# Reading a Nanobody's Interface with a Pseudomonas DUF4102 Protein

One tyrosine was the only aromatic side chain in the site we are about to explore. Around it lay short strands, loops and a helical face, all belonging to our target, a DUF4102 domain-containing protein from Pseudomonas. The binder was a 126-residue nanobody. Every structure and every effect on binding here came from computer prediction, and none from a laboratory test.

The target sequence: MRVGCVCSLTTKTVEKIIRAGLAGMTNDGDGLYLKVGRSGGASWIFRYKIAGKSRDMGLGGSPEVSLAKAREKAAEARSRSAHQS

The starting nanobody: QVQLVESGGGLVQPGGSLRLSCAASGSTYEYSTMGWYRQAPGKQRELVAHIFIEVMMLYADSVKGRFTISRDNAKNTVYLQMNSLKPEDTAVYYCNENEGGFDPELLQRPEGARSWGQGTQVTVSS

The predicted pose of the binder on its target:
Amino acid sequence: MRVGCVCSLTTKTVEKIIRAGLAGMTNDGDGLYLKVGRSGGASWIFRYKIAGKSRDMGLGGSPEVSLAKAREKAAEARSRSAHQS
Amino acid sequence: QVQLVESGGGLVQPGGSLRLSCAASGSTYEYSTMGWYRQAPGKQRELVAHIFIEVMMLYADSVKGRFTISRDNAKNTVYLQMNSLKPEDTAVYYCNENEGGFDPELLQRPEGARSWGQGTQVTVSS
Repeated sequence: MRVGCVCSLTTKTVEKIIRAGLAGMTNDGDGLYLKVGRSGGASWIFRYKIAGKSRDMGLGGSPEVSLAKAREKAAEARSRSAHQS
Repeated sequence: QVQLVESGGGLVQPGGSLRLSCAASGSTYEYSTMGWYRQAPGKQRELVAHIFIEVMMLYADSVKGRFTISRDNAKNTVYLQMNSLKPEDTAVYYCNENEGGFDPELLQRPEGARSWGQGTQVTVSS
């Protein structure tokens, strides 16, 4: 099944998600996720695939790492992943 | 724990419209991911649409452009506006609630739902 997403994080939605404290992962696109852990802590994750298996790389905590910085870090990680492939 | 009640189903002619509602009770779910799945006889339950925080939405390709999901957090209610209905849209429509967060890959799987409503029948027939 194919799906279409009307989604991307904004600074406002990141703040709402963190304030709510609900455990879960929210997709920003191109492998970047905002993760809220079960303890309520928030961090940025770059998700990529190696040999068909998904892997996660931490990019730092929110709010210390901003949405903009997280996108930069994800782009850097994506470039390294493509190089190693 | 949340309780979900669907309404708005019925019989409608091809090309017609219906608006489904799903009222949530038991707690405030402004930050929950809520949505709709449907199940036709003899088929597996399949994704229709999901919404997170009013502005992040996911639609199955088969309904894109015809169905619109929305929510009213003051009423703890999620809506599915269904336009240009076709006979293949005939199914029982189920409202669901998931954990916080929004991941299109996981939301395509009905196994991830925390809560389901009892369903509302939509029949599109001449």

Residues are numbered sequentially along each chain, with no antibody scheme. In the starting model, the binder's CDR2 ran alongside the target's N-terminal strand, CDR1 approached the helix, and CDR3 reached that tyrosine, Tyr33. In each round, a script made swaps in the best binder so far, which we will call the working design.

## Round 1: L58W/Y59N

With L58W/Y59N in place, predicted binding fell. In CDR2, Leu58 had rested against the target's Val3 and Cys5, while Tyr59 made a backbone hydrogen bond with its Gly4. The variant could not be placed reliably. Tryptophan may have been too bulky beside that strand, although the swaps were not separated, and both were dropped.

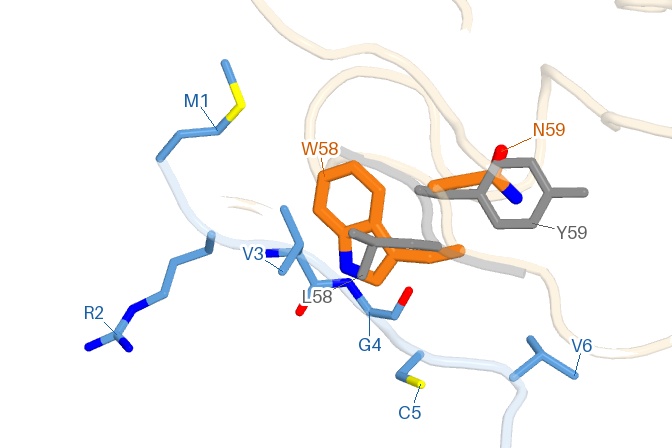
L58W/Y59N laid onto the earlier pose beside target Met1 to Val6, with old side chains gray, new ones orange and target residues blue. Dashes in these pictures mark polar contacts in a single prediction; the text goes by what most predictions agree on, which may be fewer bonds.

## Round 2: S32D

Upon S32D, the complex was predicted to form less readily. Ser32, in CDR1, had only grazed the target's Leu22, and with aspartate the model's placement became uncertain. A charge beside a greasy side chain was plausibly costly. Serine stayed.

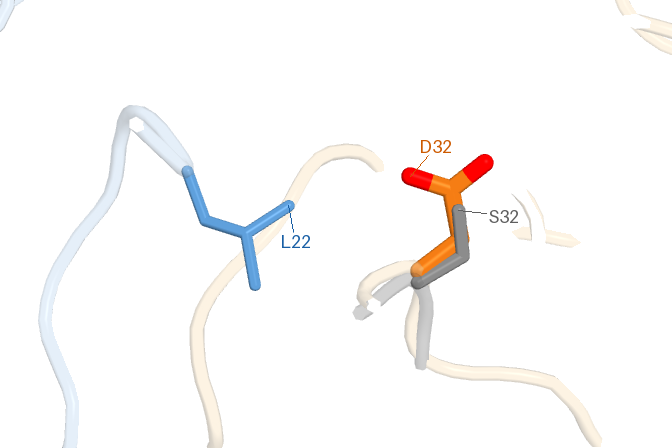
S32D near the target's Leu22.

## Round 3: N98Y

Set against the working design, N98Y proved superior in predicted binding. Yet neither asparagine nor tyrosine at this CDR3 position touched the target consistently, so the contacts offered no explanation. The ring might have supported the loop from within. Tyr98 was carried forward.

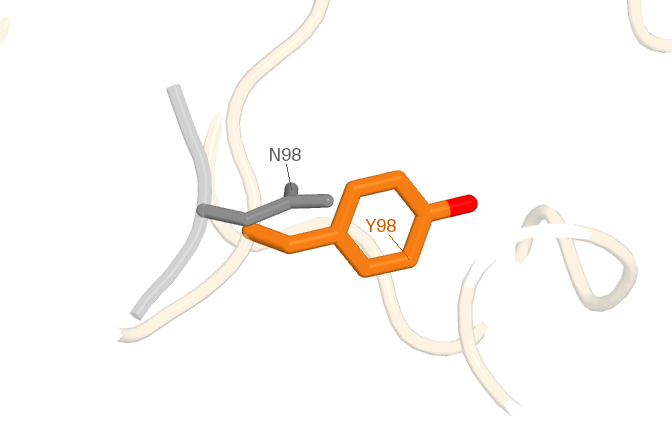
N98Y, with no target residue close enough to be drawn.

## Round 4: F52E/Y59R/D103F

With F52E/Y59R/D103F, the modelled binder fell far short of the working design. Phe52 had covered the target's Ile17 and Thr26, and Tyr59 had bonded to its Gly4 backbone. Asp103 had hydrogen-bonded and nestled against target Tyr33 while forming a salt bridge with Arg47.

No dependable arrangement emerged. Charging a nonpolar contact and erasing a charge pair were both likely costs, and the set was discarded.

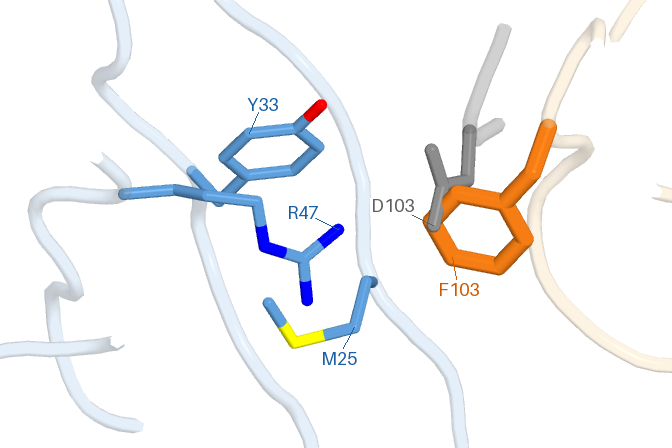
D103F laid onto the earlier pose, with target Met25, Tyr33 and Arg47.

## Round 5: M57T/Y98G/L106E

With M57T/Y98G/L106E in place, computed binding declined. Of the three original residues, only Met57 had steadily engaged the target, through packing and a backbone hydrogen bond at Val6. The variant's position was uncertain. Glycine at 98 may have loosened CDR3, but the working design stood without any single swap taking the blame.

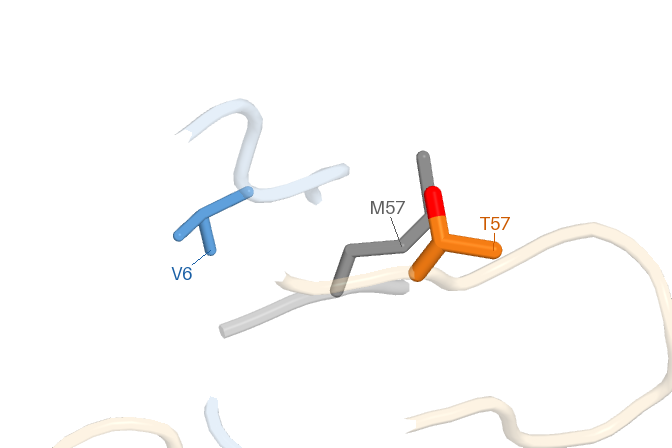
M57T beside the target's Val6.

## Round 6: M57T/Y98N/L106E

Upon M57T/Y98N/L106E, the modelled complex formed less readily. Thr57 preserved the backbone bond to target Val6 but lost the packing, and positions 98 and 106 still had no steady partner. Elsewhere, the binder's Leu47 met target Met1 and its Asp61 gained a salt bridge with Arg2.

Those additions did not rescue the variant, which was set aside. Undoing the favorable swap of round 3 probably contributed.

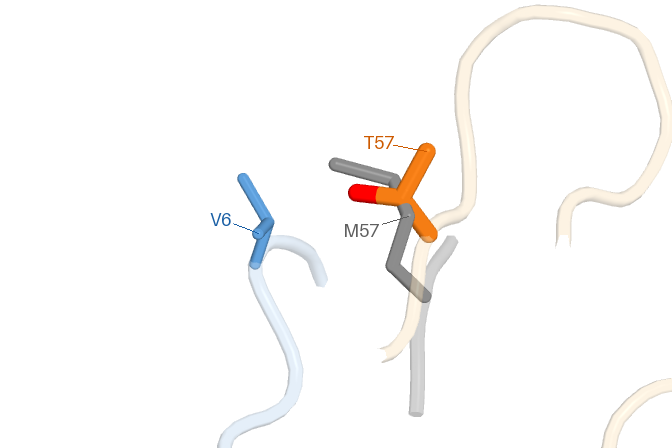
M57T in this variant, next to target Val6.

## Round 7: Y31M/F52E/F102L

Compared with the working design, Y31M/F52E/F102L was far inferior in predicted binding. Tyr31 had lain across the target's Lys16, Ala20 and Leu22, and Phe52 against Ile17 and Thr26. Phe102 had contacted Cys5, Cys7 and Thr26, with backbone bonds to Met25 and Asn27.

Removing an aromatic ring from each CDR presumably stripped away too much fitted surface. The model found no convincing placement, and the rings stayed.

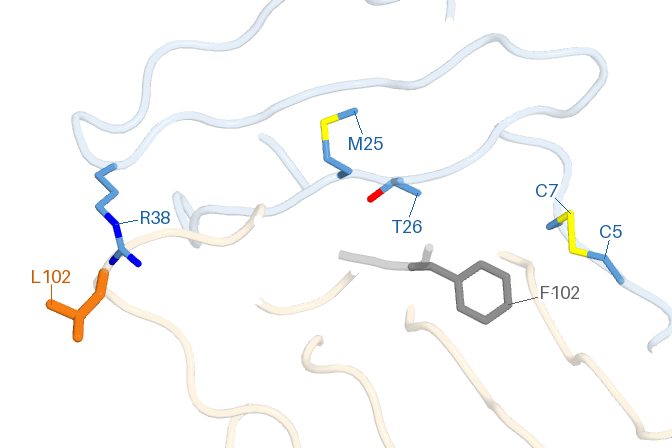
F102L laid onto the earlier pose, with target Cys5, Cys7, Met25, Thr26 and Arg38.

## Round 8: G100L

With G100L, the binder appeared in the prediction to underperform the working design. Gly100, in CDR3, had skimmed the target's Ala23, Gly24 and Met25, whereas leucine pressed against Leu22. So a new hydrophobic contact was not enough. The loop may have needed glycine's small size or backbone freedom, and glycine remained.

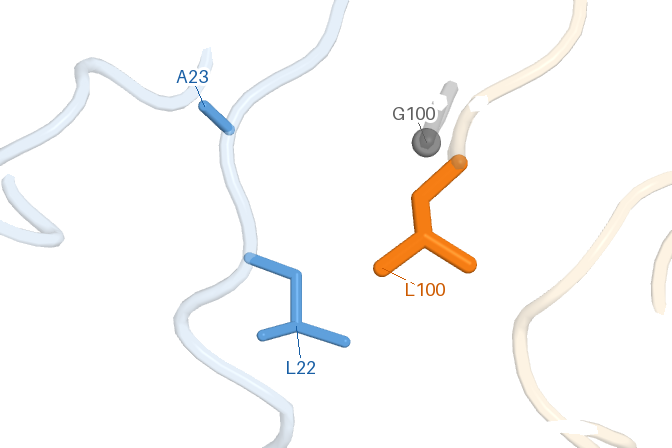
G100L beside target Leu22 and Ala23.

## Round 9: Y59S/F102D/P104I

With Y59S/F102D/P104I in place, predicted binding dropped sharply. Tyr59 had paired with the target's Gly4, Phe102 had sat against its Cys5, Cys7 and Thr26, and Pro104 had leaned on Asn27. The variant gave no trustworthy complex and was rejected. Aspartate seemed a poor substitute for a ring beside cysteines, and losing proline may also have relaxed the loop.

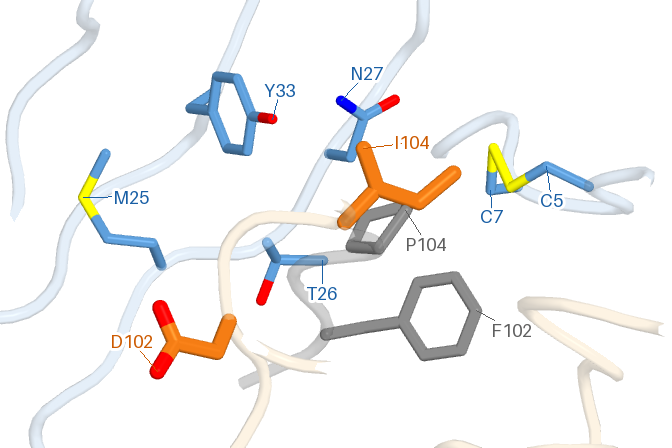
F102D/P104I laid onto the earlier pose, near target Cys5, Cys7, Met25 to Asn27, and Tyr33.

## Round 10: M57F/E99Y

Upon M57F/E99Y, the complex was expected to form about as readily as before. Phe57 gave up methionine's hold on target Val6 and merely brushed Gly4 and Cys5. In CDR3, Tyr99 just reached target Leu22 and Ala23, where glutamate had no steady contact. Neither ring seemed to find a snug home, and the working design was unchanged.

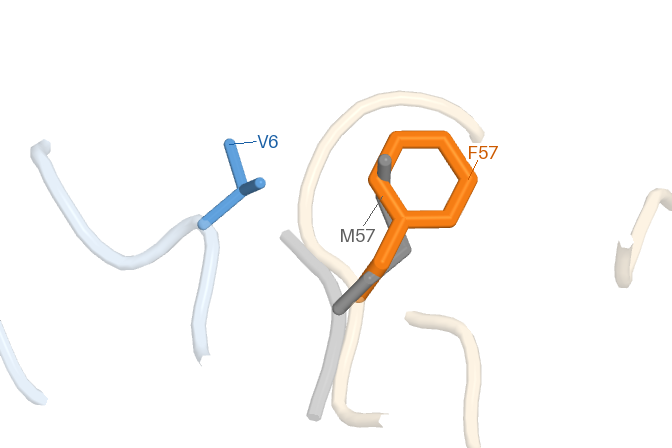
M57F near the target's Val6.

## Round 11: Y31N/F52W/G100N

Against the working design, Y31N/F52W/G100N showed greatly inferior computed binding. Tyr31 and Phe52 had covered the target's helical face around Lys16, Ile17 and Ala20, while Gly100 passed close to the neighboring loop. Shrinking the first and enlarging the other two may have spoiled the fit. The model could not settle on a placement, and nothing was kept.

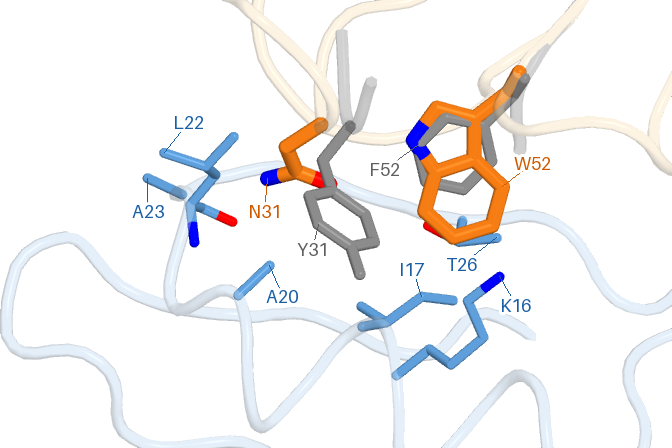
Y31N/F52W laid onto the earlier pose, with target Lys16, Ile17, Ala20, Leu22, Ala23 and Thr26.

## Round 12: I53L/V55T

With I53L/V55T, the binder was predicted to outbind the working design. In CDR2, Ile53 had packed against target Thr13, but leucine only grazed Thr13 and Ile17. Thr55 kept valine's faint touch on Val6 and lost the one on Thr13. The binder's Glu54 also lost its salt bridge with Lys16, and Met57 its packing on Val6.

Thinner contacts hardly explained a gain, though the loop may have sat more comfortably. Both swaps were carried forward.

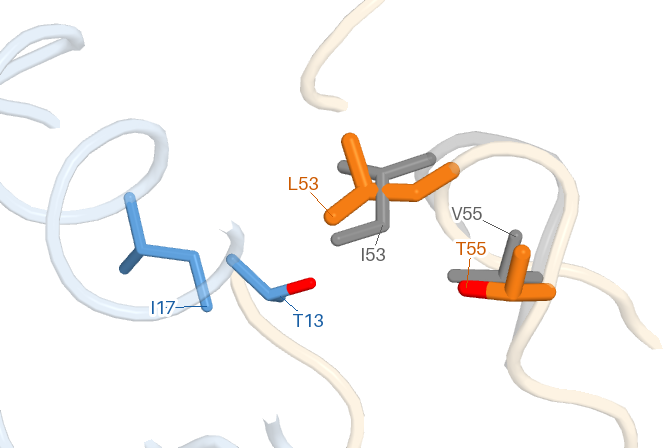
I53L/V55T near target Thr13 and Ile17.

## Round 13: M56F/Y59N/L106R

With M56F/Y59N/L106R in place, predicted binding rose. Phe56 retained methionine's contacts with the target's Cys7, Leu9 and Thr26 and added Ser8, suggesting that a broad, rigid ring filled this spot better. Asn59 kept the bond to Gly4, which used only backbone atoms, and Arg106, like leucine, had no lasting partner.

All three were adopted and shared the credit. Asparagine's acceptance here also made Trp58 the likelier problem in round 1.

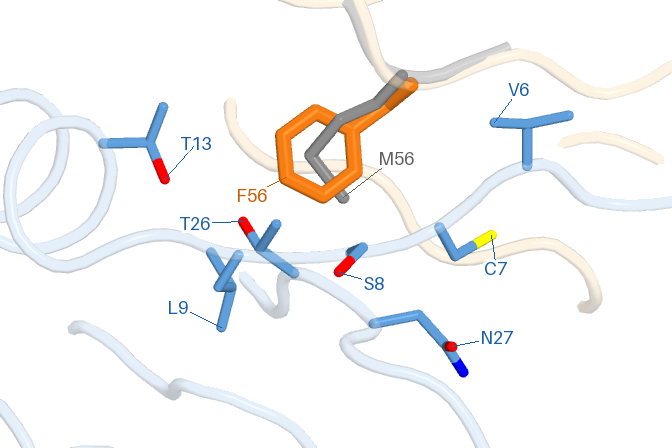
M56F among target Val6 to Leu9, Thr13, Thr26 and Asn27.

## Round 14: P104L

Upon P104L, the predicted complex formed less readily. Leucine kept proline's contact with target Asn27 and reached Cys5 and Cys7, while the binder's Phe102 regained Thr26. However, its Tyr31 lost target Leu22, and Asp103 lost the hydrogen bond to Tyr33. Proline's constraint on the CDR3 backbone was perhaps worth more than extra packing, and it stayed.

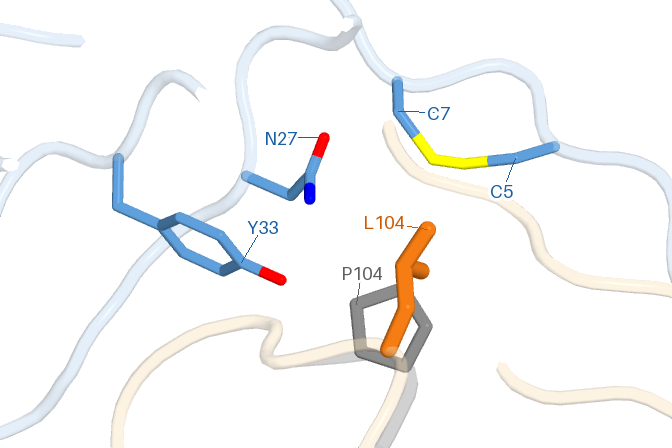
P104L with target Cys5, Cys7, Asn27 and Tyr33.

## Round 15: Y31D/F102M/D103L

Set beside the working design, Y31D/F102M/D103L was far inferior in modelled binding. Gone were the Tyr31 ring on the target's helix, the Phe102 ring on Cys7, and the Asp103 carboxylate that had engaged Tyr33 and Arg47. No credible binding geometry remained. Any of those losses could have mattered, and the variant was abandoned.

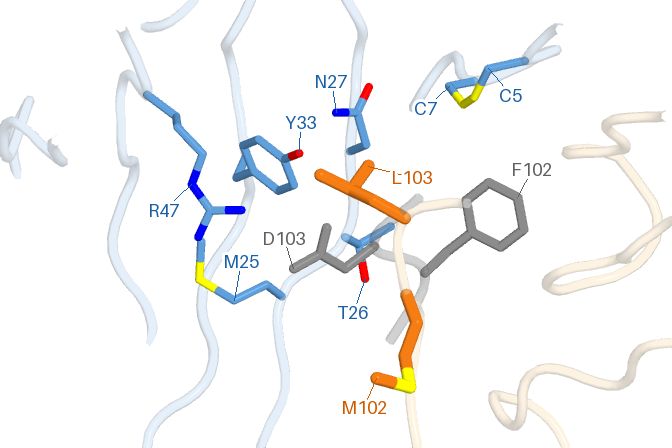
F102M/D103L laid onto the earlier pose, with target Cys5, Cys7, Met25 to Asn27, Tyr33 and Arg47.

## Round 16: Y31F

With Y31F, the binder appeared in the model to match the working design. Phenylalanine covered the same target residues, Lys16, Ala20 and Leu22, and the binder's Phe102 picked up Cys5. This single swap suggested that the hydroxyl was dispensable. With no clear gain, tyrosine was retained.

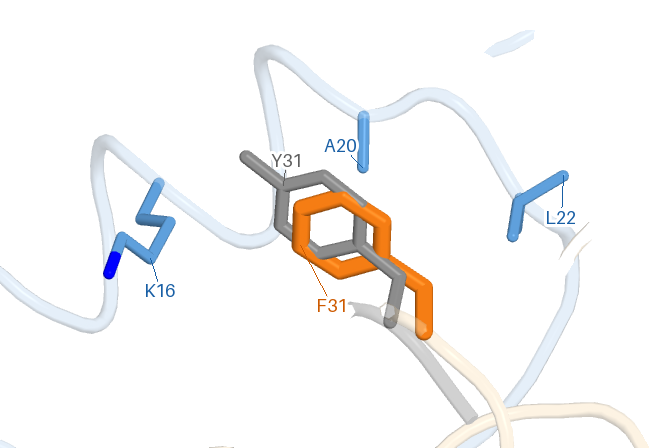
Y31F against target Lys16, Ala20 and Leu22.

## Round 17: Y31F/T33I/M57T

With Y31F/T33I/M57T in place, computed binding increased. Phe31 held the target's Lys16 and Ala20 but released Leu22, which the binder's Phe52 took up in exchange for Thr26. Thr57 maintained the backbone bond to Val6, and binder position 33 had no steady contact before or after. Phe102 gained packing on target Cys5 and a backbone hydrogen bond to Thr26, while Asp103 lost its hydrogen bond to Tyr33.

Since Y31F alone had been neutral, the gain probably involved the other swaps. Threonine suits extended strands, and its presence here suggested it had not been the main trouble in rounds 5 and 6. All three were kept.

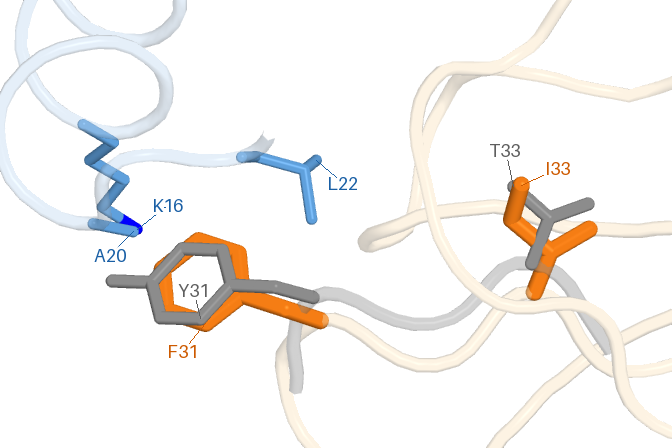
Y31F/T33I near target Lys16, Ala20 and Leu22.

## Round 18: F31L/N59G/D103V

Upon F31L/N59G/D103V, the complex was predicted to form much less readily. Leu31 kept target Ala20 but lost Lys16, while Gly59 still bonded to Gly4. Val103 lay against target Met25 and Tyr33 but could not pair with Arg47. The binder's Glu105 lost its own salt bridge to that arginine, and Phe102 its bond to Thr26, although Leu53 gained packing on Ile17.

Greasy contacts seemingly could not replace the charge pairs, though the other swaps may also have hurt. The set was rejected.

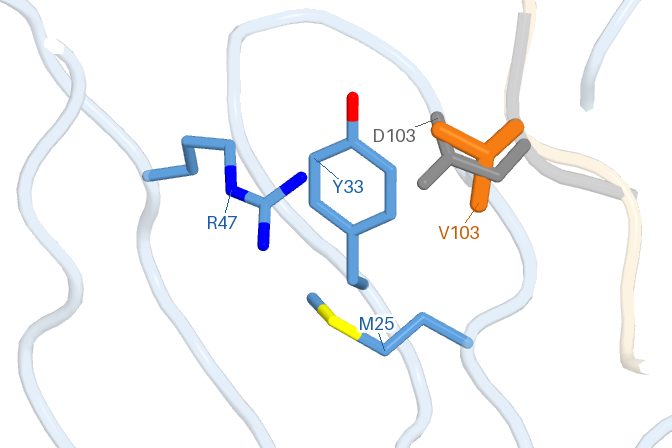
D103V with target Met25, Tyr33 and Arg47.

## What this target wants

The best design came from round 17. It carried Y31F/T33I/I53L/V55T/M56F/M57T/Y59N/N98Y/L106R, had a confidently modelled interface, and was predicted to bind far better than the start.

Its sequence: QVQLVESGGGLVQPGGSLRLSCAASGSTYEFSIMGWYRQAPGKQRELVAHIFLETFTLNADSVKGRFTISRDNAKNTVYLQMNSLKPEDTAVYYCNEYEGGFDPERLQRPEGARSWGQGTQVTVSS

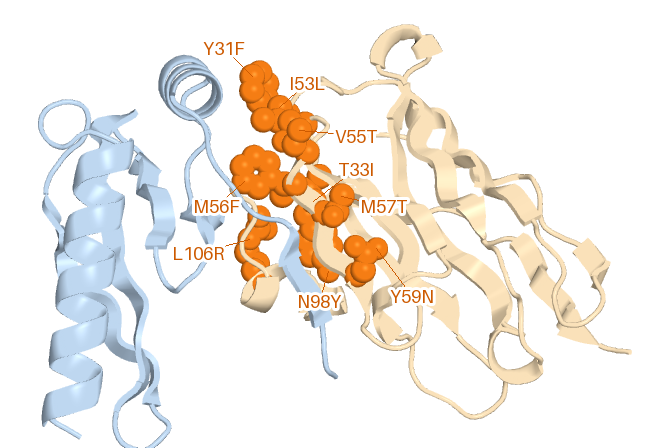
The whole final complex, with the target pale blue, the binder pale orange and side chains that differ from the start as orange spheres.

The predictions favored a binder that paired backbone to backbone with the target's N-terminal stretch: Thr57 to Val6, Asn59 to Gly4, and Asp61 to Arg2. Side chains at 57 and 59 could vary, while Leu58 supplied a moderately sized nonpolar contact with Val3 and Cys5.

They also favored aromatic rings. The binder's Phe31 covered target Lys16 and Ala20, where tyrosine served equally well, and Phe52 covered Ile17 and Leu22. Phe56 lay against Cys7 to Leu9 and Thr26, and Phe102 against Cys5 and Cys7, with its backbone bonded along Met25 to Asn27. Acidic residues met the target's positive charges, with Asp103 and Glu105 at Arg47 and Glu30 at Lys16. Tyr98 helped without steady contact.

What should a designer avoid? Single swaps argued against aspartate at binder position 32 and leucine in place of Gly100 or Pro104. Every variant that replaced Phe52, Phe102 or Asp103 fared far worse in the predictions, though always alongside other swaps. The models favored keeping those residues, and the loop shapes that presented them, over simply adding contacts.